Variants of a nanobody designed against the repressor YvoA

The starting design is a 119-residue nanobody that lies across a largely helical surface of its target, the HTH-type transcriptional repressor YvoA. All structures and effects on binding described here are computational predictions, not measurements.

Target sequence: MRAVQFFASIPIYLQVMGDMKRDMAAGALPAGGRVDSVRALAARYGINLNTMQRACAELEREGLLVTRRGIGSFVTEDRERLEALREEMARGLAQAYLEGMAGLGFGRAEAEARLKREGEE

Starting design: EVQLLESGGGEVQPGGSLRLSCAASGFTLGNYLMSWYRQAPGKQREWVSHITPGGTKDYAESVKGRFTISRDNAKNTLYLQMSSLRAEDTAVYYCARFNIYFIPLPPVWGQGTLVTVKP

The two are predicted to dock like this:
Amino acid sequence: MRAVQFFASIPIYLQVMGDMKRDMAAGALPAGGRVDSVRALAARYGINLNTMQRACAELEREGLLVTRRGIGSFVTEDRERLEALREEMARGLAQAYLEGMAGLGFGRAEAEARLKREGEE
Amino acid sequence: EVQLLESGGGEVQPGGSLRLSCAASGFTLGNYLMSWYRQAPGKQREWVSHITPGGTKDYAESVKGRFTISRDNAKNTLYLQMSSLRAEDTAVYYCARFNIYFIPLPPVWGQGTLVTVKP
């Protein structure tokens, strides 16, 4: 079970959604794969059932989870949707890097060059 | 450069209305969790409302039915329509951008706009 530390300033259901989306984007929850029951997930995250139900319902509304009545919940088989999610996350990380470097006085060209140097080993 | 710039604050009578705007630059507003927070004198900053990239809106119980969050992605602008204002709504209102996928990444805050509801 992965320990998740929640931030008080952000609704818990959104933080749980973010954690599950990271697992989907990274392949730990693969396309078409079975997802644990809402009850099991709530226990693993240490949150109440209603909060977990809200997170899962919103993920389904976003097209990332599919519930098959009588069978269970599954990650979407829509690879385009999953790739869009991964791109969204990557864009956010790249933006955060550039913003952090700008805050230190580095321009975009310098930030790009720095990234290249850090990867050359 | 990444900036959030709030506007639309001012003085109003109880029961009045104001529309706050938050102009975003340096990023695409619709790709992030966008929120309004407020801070009254001597109090902690408190959450007011948010809108997710998917368009889901939520509100603090104290403002439900009176405040409406919205955005215009073409103008890269977030809005807060406030109505039925009360003295307890007096605060500096902040626009905030969060990356909910990587929470340890710091949020971006605007500089705030003051709303004063006269007693």

Numbering runs sequentially along each chain and follows no antibody scheme. In the binder's CDR3, Tyr101 and Phe102 rest against the target helices bearing Arg22 and Met89, Phe98 and Ile103 cover the loop around target Ile10, and Arg97 pairs with target Glu99. CDR2 makes polar contacts with target Tyr13, Arg54, Glu58 and Arg61. Each variant is made from, and compared with, the incumbent, meaning the best design so far.

1. The model suggests that lysine in place of Ile100, with tryptophan in place of Phe102, lowers affinity. Ile100 originally grazes target Leu14, Gly18 and Arg22, while Phe102 lies against target Arg22, Met89 and Leu93. The variant cannot be placed reliably, so charge repulsion and crowding are only possible explanations. Neither swap is kept.

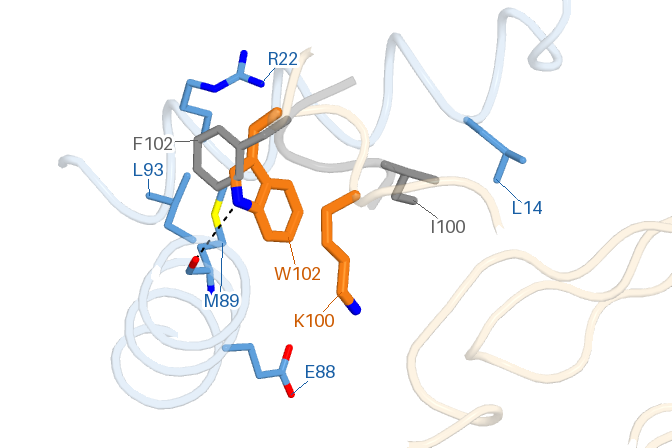
Tryptophan in place of Phe102 and lysine in place of Ile100, with old side chains gray, new ones orange, and target Leu14, Arg22, Met89 and Leu93 blue. The close-ups each come from a single predicted structure, whose polar contacts are dashed; a bond that most other predictions lack is treated as absent in the text.

2. With glutamate in place of Asp58 and asparagine in place of Arg97, predicted binding is weaker than the incumbent's. The original residues form salt bridges with target Arg54 and Glu99, respectively. Lengthening one and neutralizing the other could disturb both pairs, but no dependable structure emerges to show this.

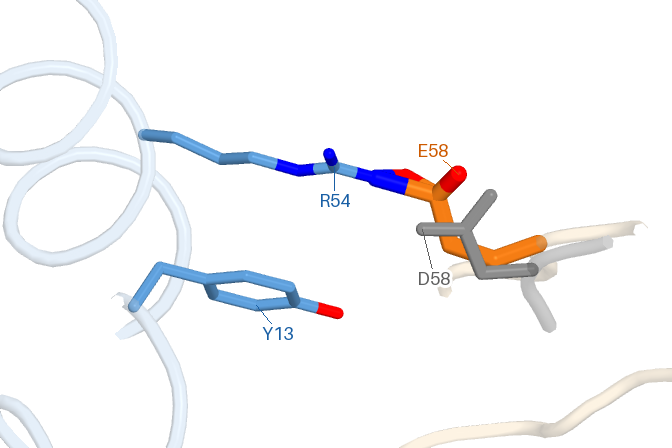
Glutamate in place of Asp58, with target Tyr13 and Arg54.

3. For threonine in place of Asn31 and phenylalanine in place of Tyr101, the prediction is poorer binding. Asn31 skims target Glu88 and Arg91, and Tyr101 hydrogen-bonds to the same glutamate. The variant's position on the target is uncertain, and the loss cannot be assigned to either swap.

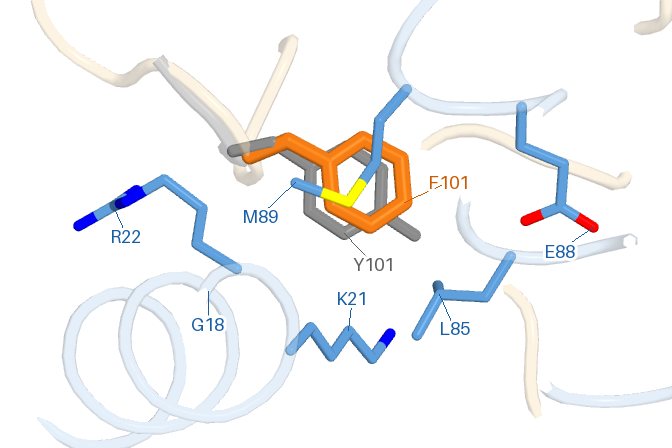
Phenylalanine in place of Tyr101, with target Lys21, Arg22, Leu85, Glu88 and Met89.

4. The model suggests that methionine in place of Val108 leaves affinity lower than before. Valine only brushes target Glu99, and the variant has no trustworthy bound arrangement. So faint a contact does not explain the decline.

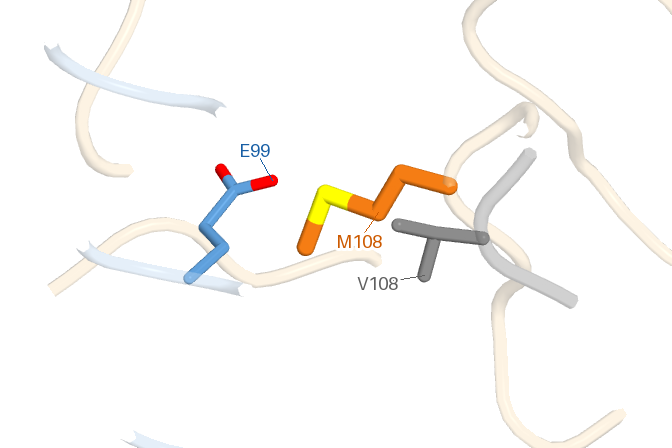
Methionine in place of Val108, with target Glu99.

5. With alanine in place of Phe27 and serine in place of Phe98, computed binding falls below the incumbent's. Phe27 lightly touches target Gln95, and Phe98 covers target Ile10. Removing both rings may cost nonpolar contact or support for the binder's loops, although the resulting complex is too uncertain to tell.

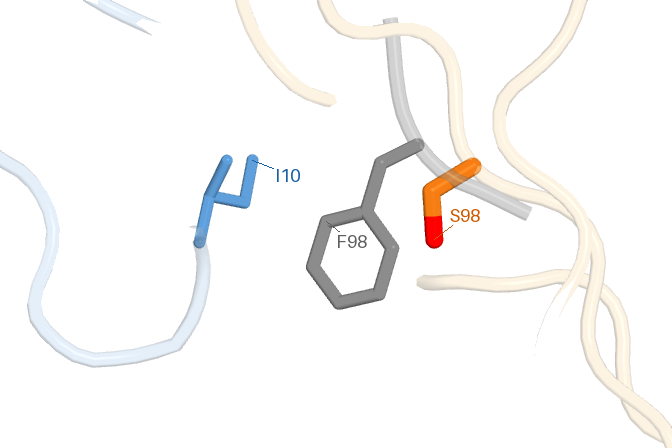
Serine in place of Phe98, with target Ile10.

6. For proline in place of Thr56, the prediction is much the same binding. Threonine hydrogen-bonds to target Glu58 and Arg61, whereas proline, lacking a hydroxyl, simply leans on that arginine. New contacts from binder Trp47 to target Pro11 and from binder His50 to target Tyr13 may compensate. The starting design remains the incumbent.

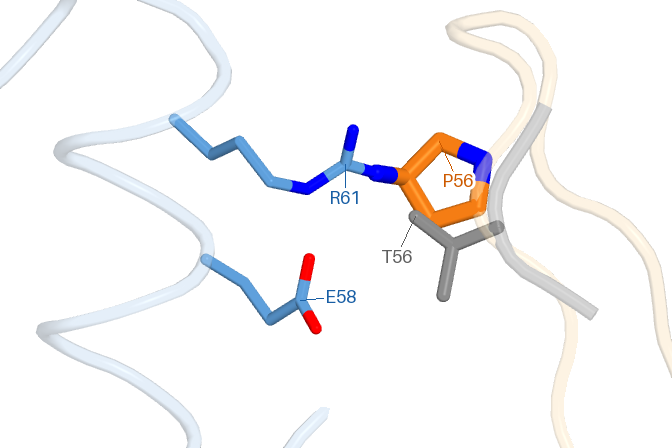
Proline in place of Thr56, with target Glu58 and Arg61.

7. The model suggests that aspartate in place of Pro104 leaves affinity far higher. Either residue makes only glancing contact with target Phe7, while elsewhere binder His50 settles against target Tyr13. These contacts hardly explain so large a gain; added negative charge or release from proline's backbone constraint may contribute. Asp104 is carried forward.

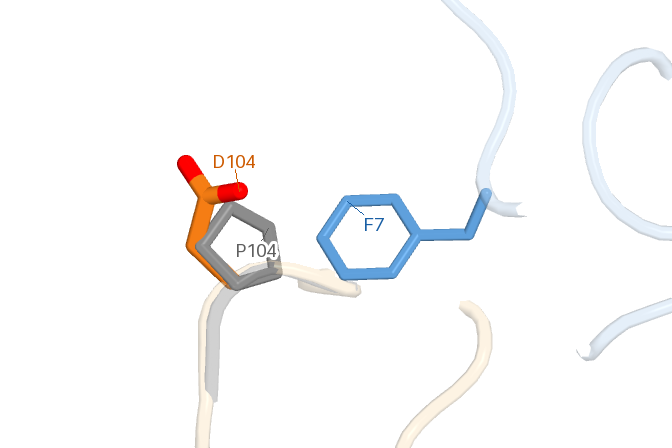
Aspartate in place of Pro104, with target Phe7.

8. With histidine in place of Arg97 and isoleucine in place of Asp104, predicted binding is far weaker than the incumbent's. The shorter, mostly neutral histidine loses the salt bridge to target Glu99, which also parts from binder Val2. Isoleucine grazes target Phe7 as aspartate does. The broken bridge and the removal of Asp104 may both matter.

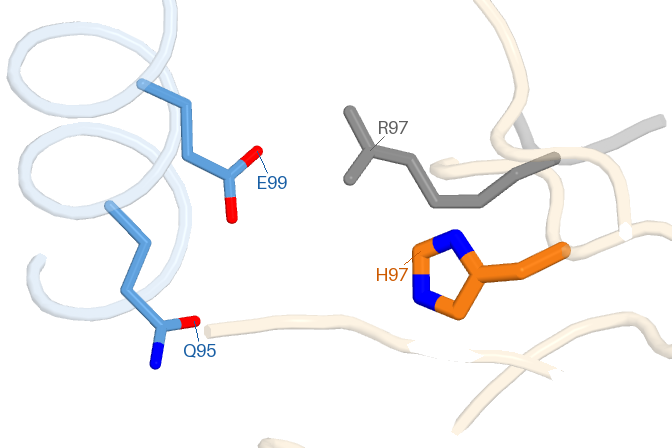
Histidine in place of Arg97, with target Gln95 and Glu99.

9. For phenylalanine in place of Ile100 and valine in place of Leu105, the prediction is little change in binding. Ile100 meets target Leu14, and the ring additionally reaches target Gly18 and Lys21. Valine preserves leucine's contact with target Ala96. The broader contact brings no net benefit, and the incumbent stands.

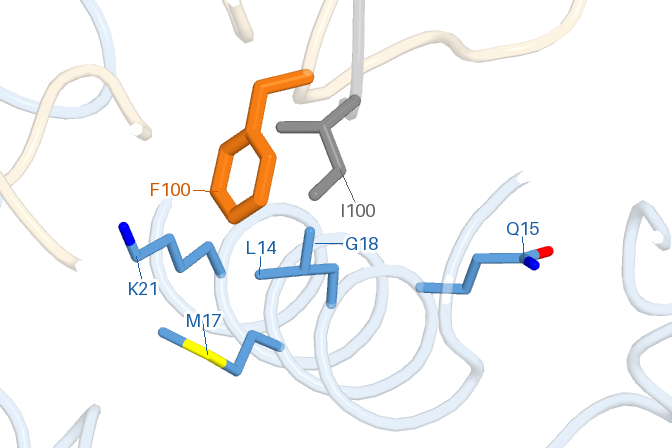
Phenylalanine in place of Ile100, with target Leu14, Gly18 and Lys21.

10. The model suggests that arginine in place of Gly54, with isoleucine in place of Lys57, raises affinity. Neither original residue touches the target steadily. The new arginine lies against target Glu62, despite the like charge of target Arg81 nearby, and isoleucine just reaches the target's own Arg54. The added contact or the removal of lysine's charge could be responsible. Both swaps are carried forward.

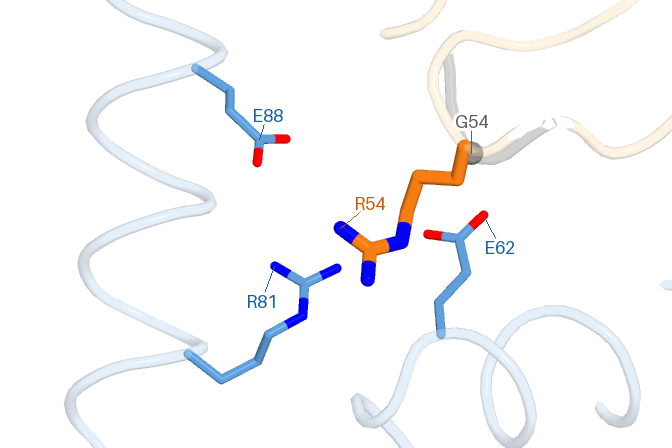
Arginine in place of Gly54, with target Glu62, Arg81 and Glu88.

11. With serine in place of the binder's Arg54 and asparagine in place of Ile103, computed binding is stronger than the incumbent's. Serine retains contact with target Glu62, hydrogen-bonds to both it and target Arg61, and puts no positive charge near target Arg81. Asparagine stays against target Phe7 and Ile10 but gives up Gln15. A small polar residue plausibly suits the mixed charges around binder position 54, though its share of the gain is not isolated. Both swaps are kept.

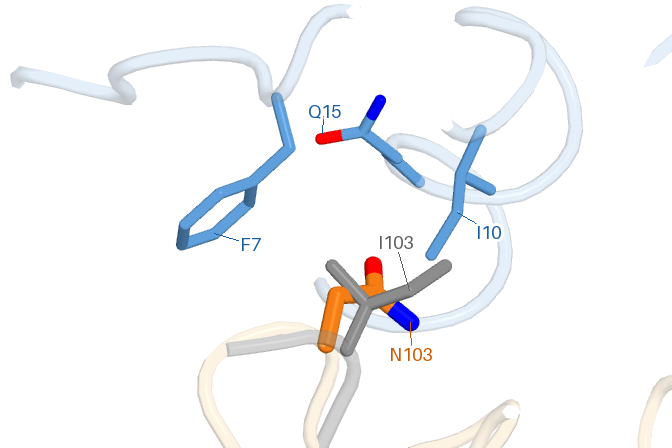
Asparagine in place of Ile103, with target Phe7, Ile10 and Gln15.

12. For valine in place of Leu33, the prediction is far poorer binding. Leucine spans target Ile10 and Leu14, but the shorter valine reaches only Leu14. Binder Thr52 also leaves target Leu14, and hydrogen bonds rearrange, with binder Ser54 trading target Arg61 for Glu58. Leucine's reach appears to help seat the binder on this nonpolar patch.

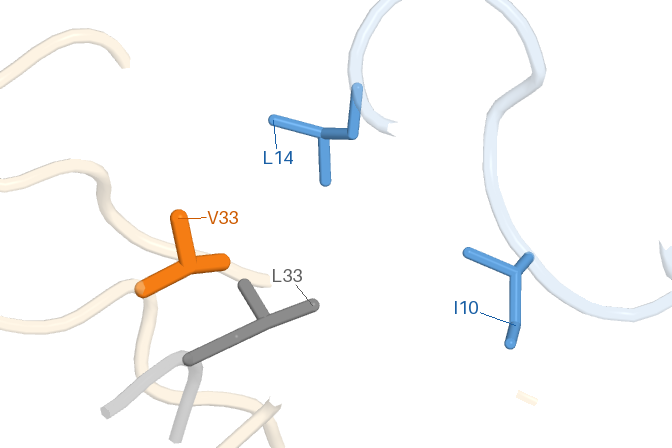
Valine in place of Leu33, with target Ile10 and Leu14.

13. The model suggests that asparagine in place of Phe102 leaves affinity far lower. The ring normally nestles among target Arg22, Met89 and Leu93, and without it no convincing complex forms. A small polar amide is presumably a poor substitute against this largely hydrophobic surface.

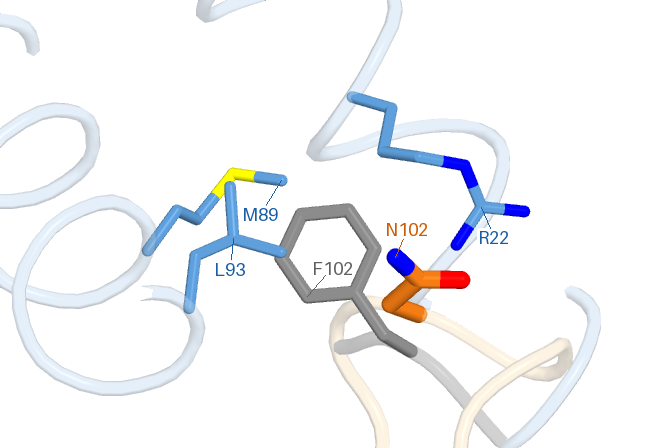
Asparagine in place of Phe102, with target Arg22, Met89 and Leu93.

14. With histidine in place of Ser54 and leucine in place of Asn99, predicted binding is far weaker than the incumbent's. Histidine exchanges serine's hydrogen bonds to target Arg61 and Glu62 for one to target Glu88. Asn99 skims target Gly92, whereas leucine presses on target Ala96. Binder Leu33, Asp58 and Phe98 lose packing against target Ile10, Tyr13 and Ser9, respectively, suggesting an unfavorable shift across the interface.

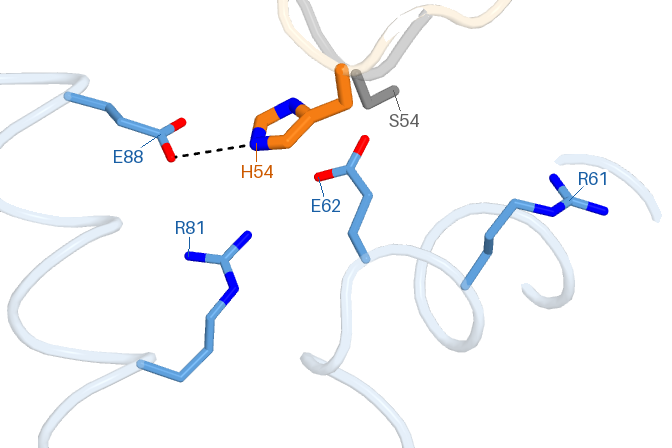
Histidine in place of Ser54, with target Arg61, Glu62, Arg81 and Glu88.

15. For phenylalanine in place of Tyr101 alone, the prediction is about the same binding. The ring keeps its contacts with target Lys21, Leu85, Glu88 and Met89, and the backbone hydrogen bond to target Arg22 persists. The lost hydroxyl bond to Glu88 therefore seems dispensable in this background. The incumbent retains tyrosine.

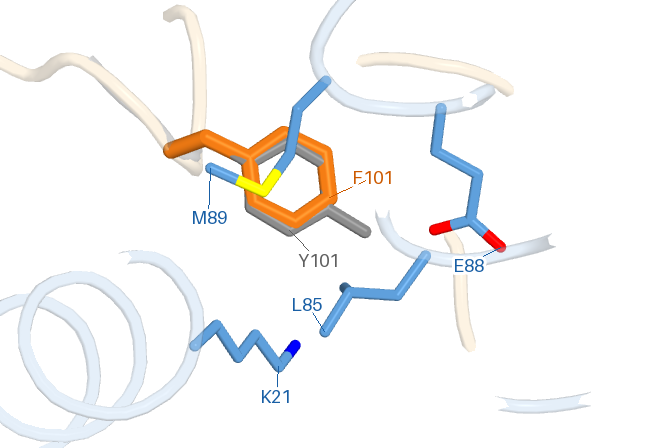
Phenylalanine in place of Tyr101, with target Lys21, Leu85, Glu88 and Met89.

16. The model suggests that histidine in place of Ser54 alone leaves affinity about where it was. Like serine, histidine touches and hydrogen-bonds to target Glu62, and a backbone hydrogen bond maintains the link to target Arg61. This implicates the leucine at binder position 99, alone or combined with histidine, in the decline of variant 14. Serine stays.

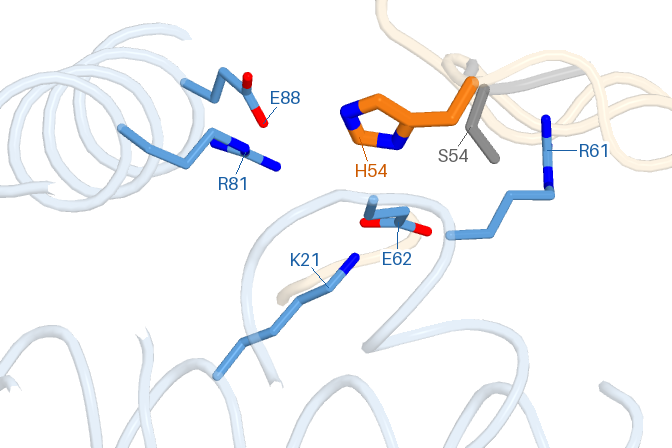
Histidine in place of Ser54, with target Lys21, Arg61, Glu62, Arg81 and Glu88.

17. With asparagine in place of Asp58 and aspartate in place of Asn103, computed binding falls far below the incumbent's. Binder position 58 still hydrogen-bonds to target Tyr13, but its salt bridge with target Arg54 becomes a hydrogen bond. Asp103 withdraws from target Phe7 and Ile10, perhaps because burying a charge there is costly. Either swap could account for the loss.

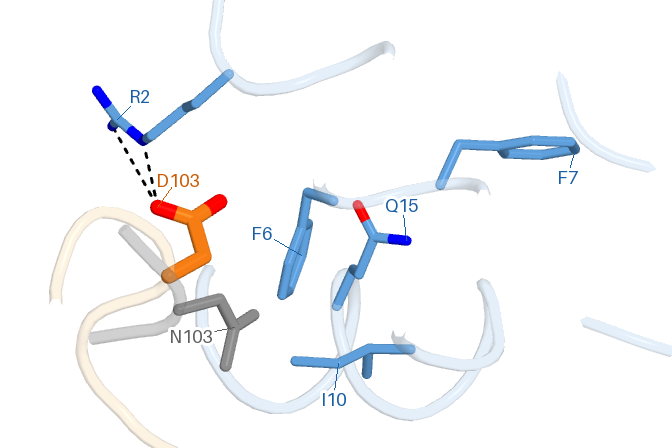
Aspartate in place of Asn103, with target Phe7, Ile10 and Gln15.

The best design overall is variant 11, which has a confidently modelled interface and is predicted to bind far better than the start. It carries serine in place of Gly54, isoleucine in place of Lys57, asparagine in place of Ile103 and aspartate in place of Pro104.

Final design: EVQLLESGGGEVQPGGSLRLSCAASGFTLGNYLMSWYRQAPGKQREWVSHITPSGTIDYAESVKGRFTISRDNAKNTLYLQMSSLRAEDTAVYYCARFNIYFNDLPPVWGQGTLVTVKP

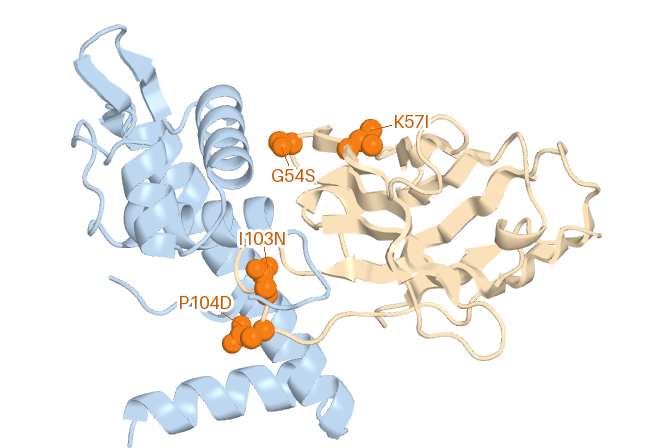
The final complex, with the target pale blue, the binder pale orange and side chains that differ from the start as orange spheres.

Against this target, the predictions favor substantial nonpolar side chains at two sites: binder Phe102 against target Met89 and Leu93, and binder Leu33 across target Ile10 and Leu14. Tyrosine and phenylalanine serve about equally at binder position 101, and aspartate is strongly preferred to proline at 104. They also favor a hydrogen-bonding serine or histidine at binder position 54, facing target Arg61 and Glu62.

Evidence from paired swaps, which is less direct, supports keeping the salt bridges from binder Asp58 to target Arg54 and from binder Arg97 to target Glu99, along with binder Ile57, Phe98 and an uncharged residue at 103. The predictions argue most clearly against shortening Leu33 or making position 102 small and polar, and more tentatively against leucine at 99 and methionine at 108.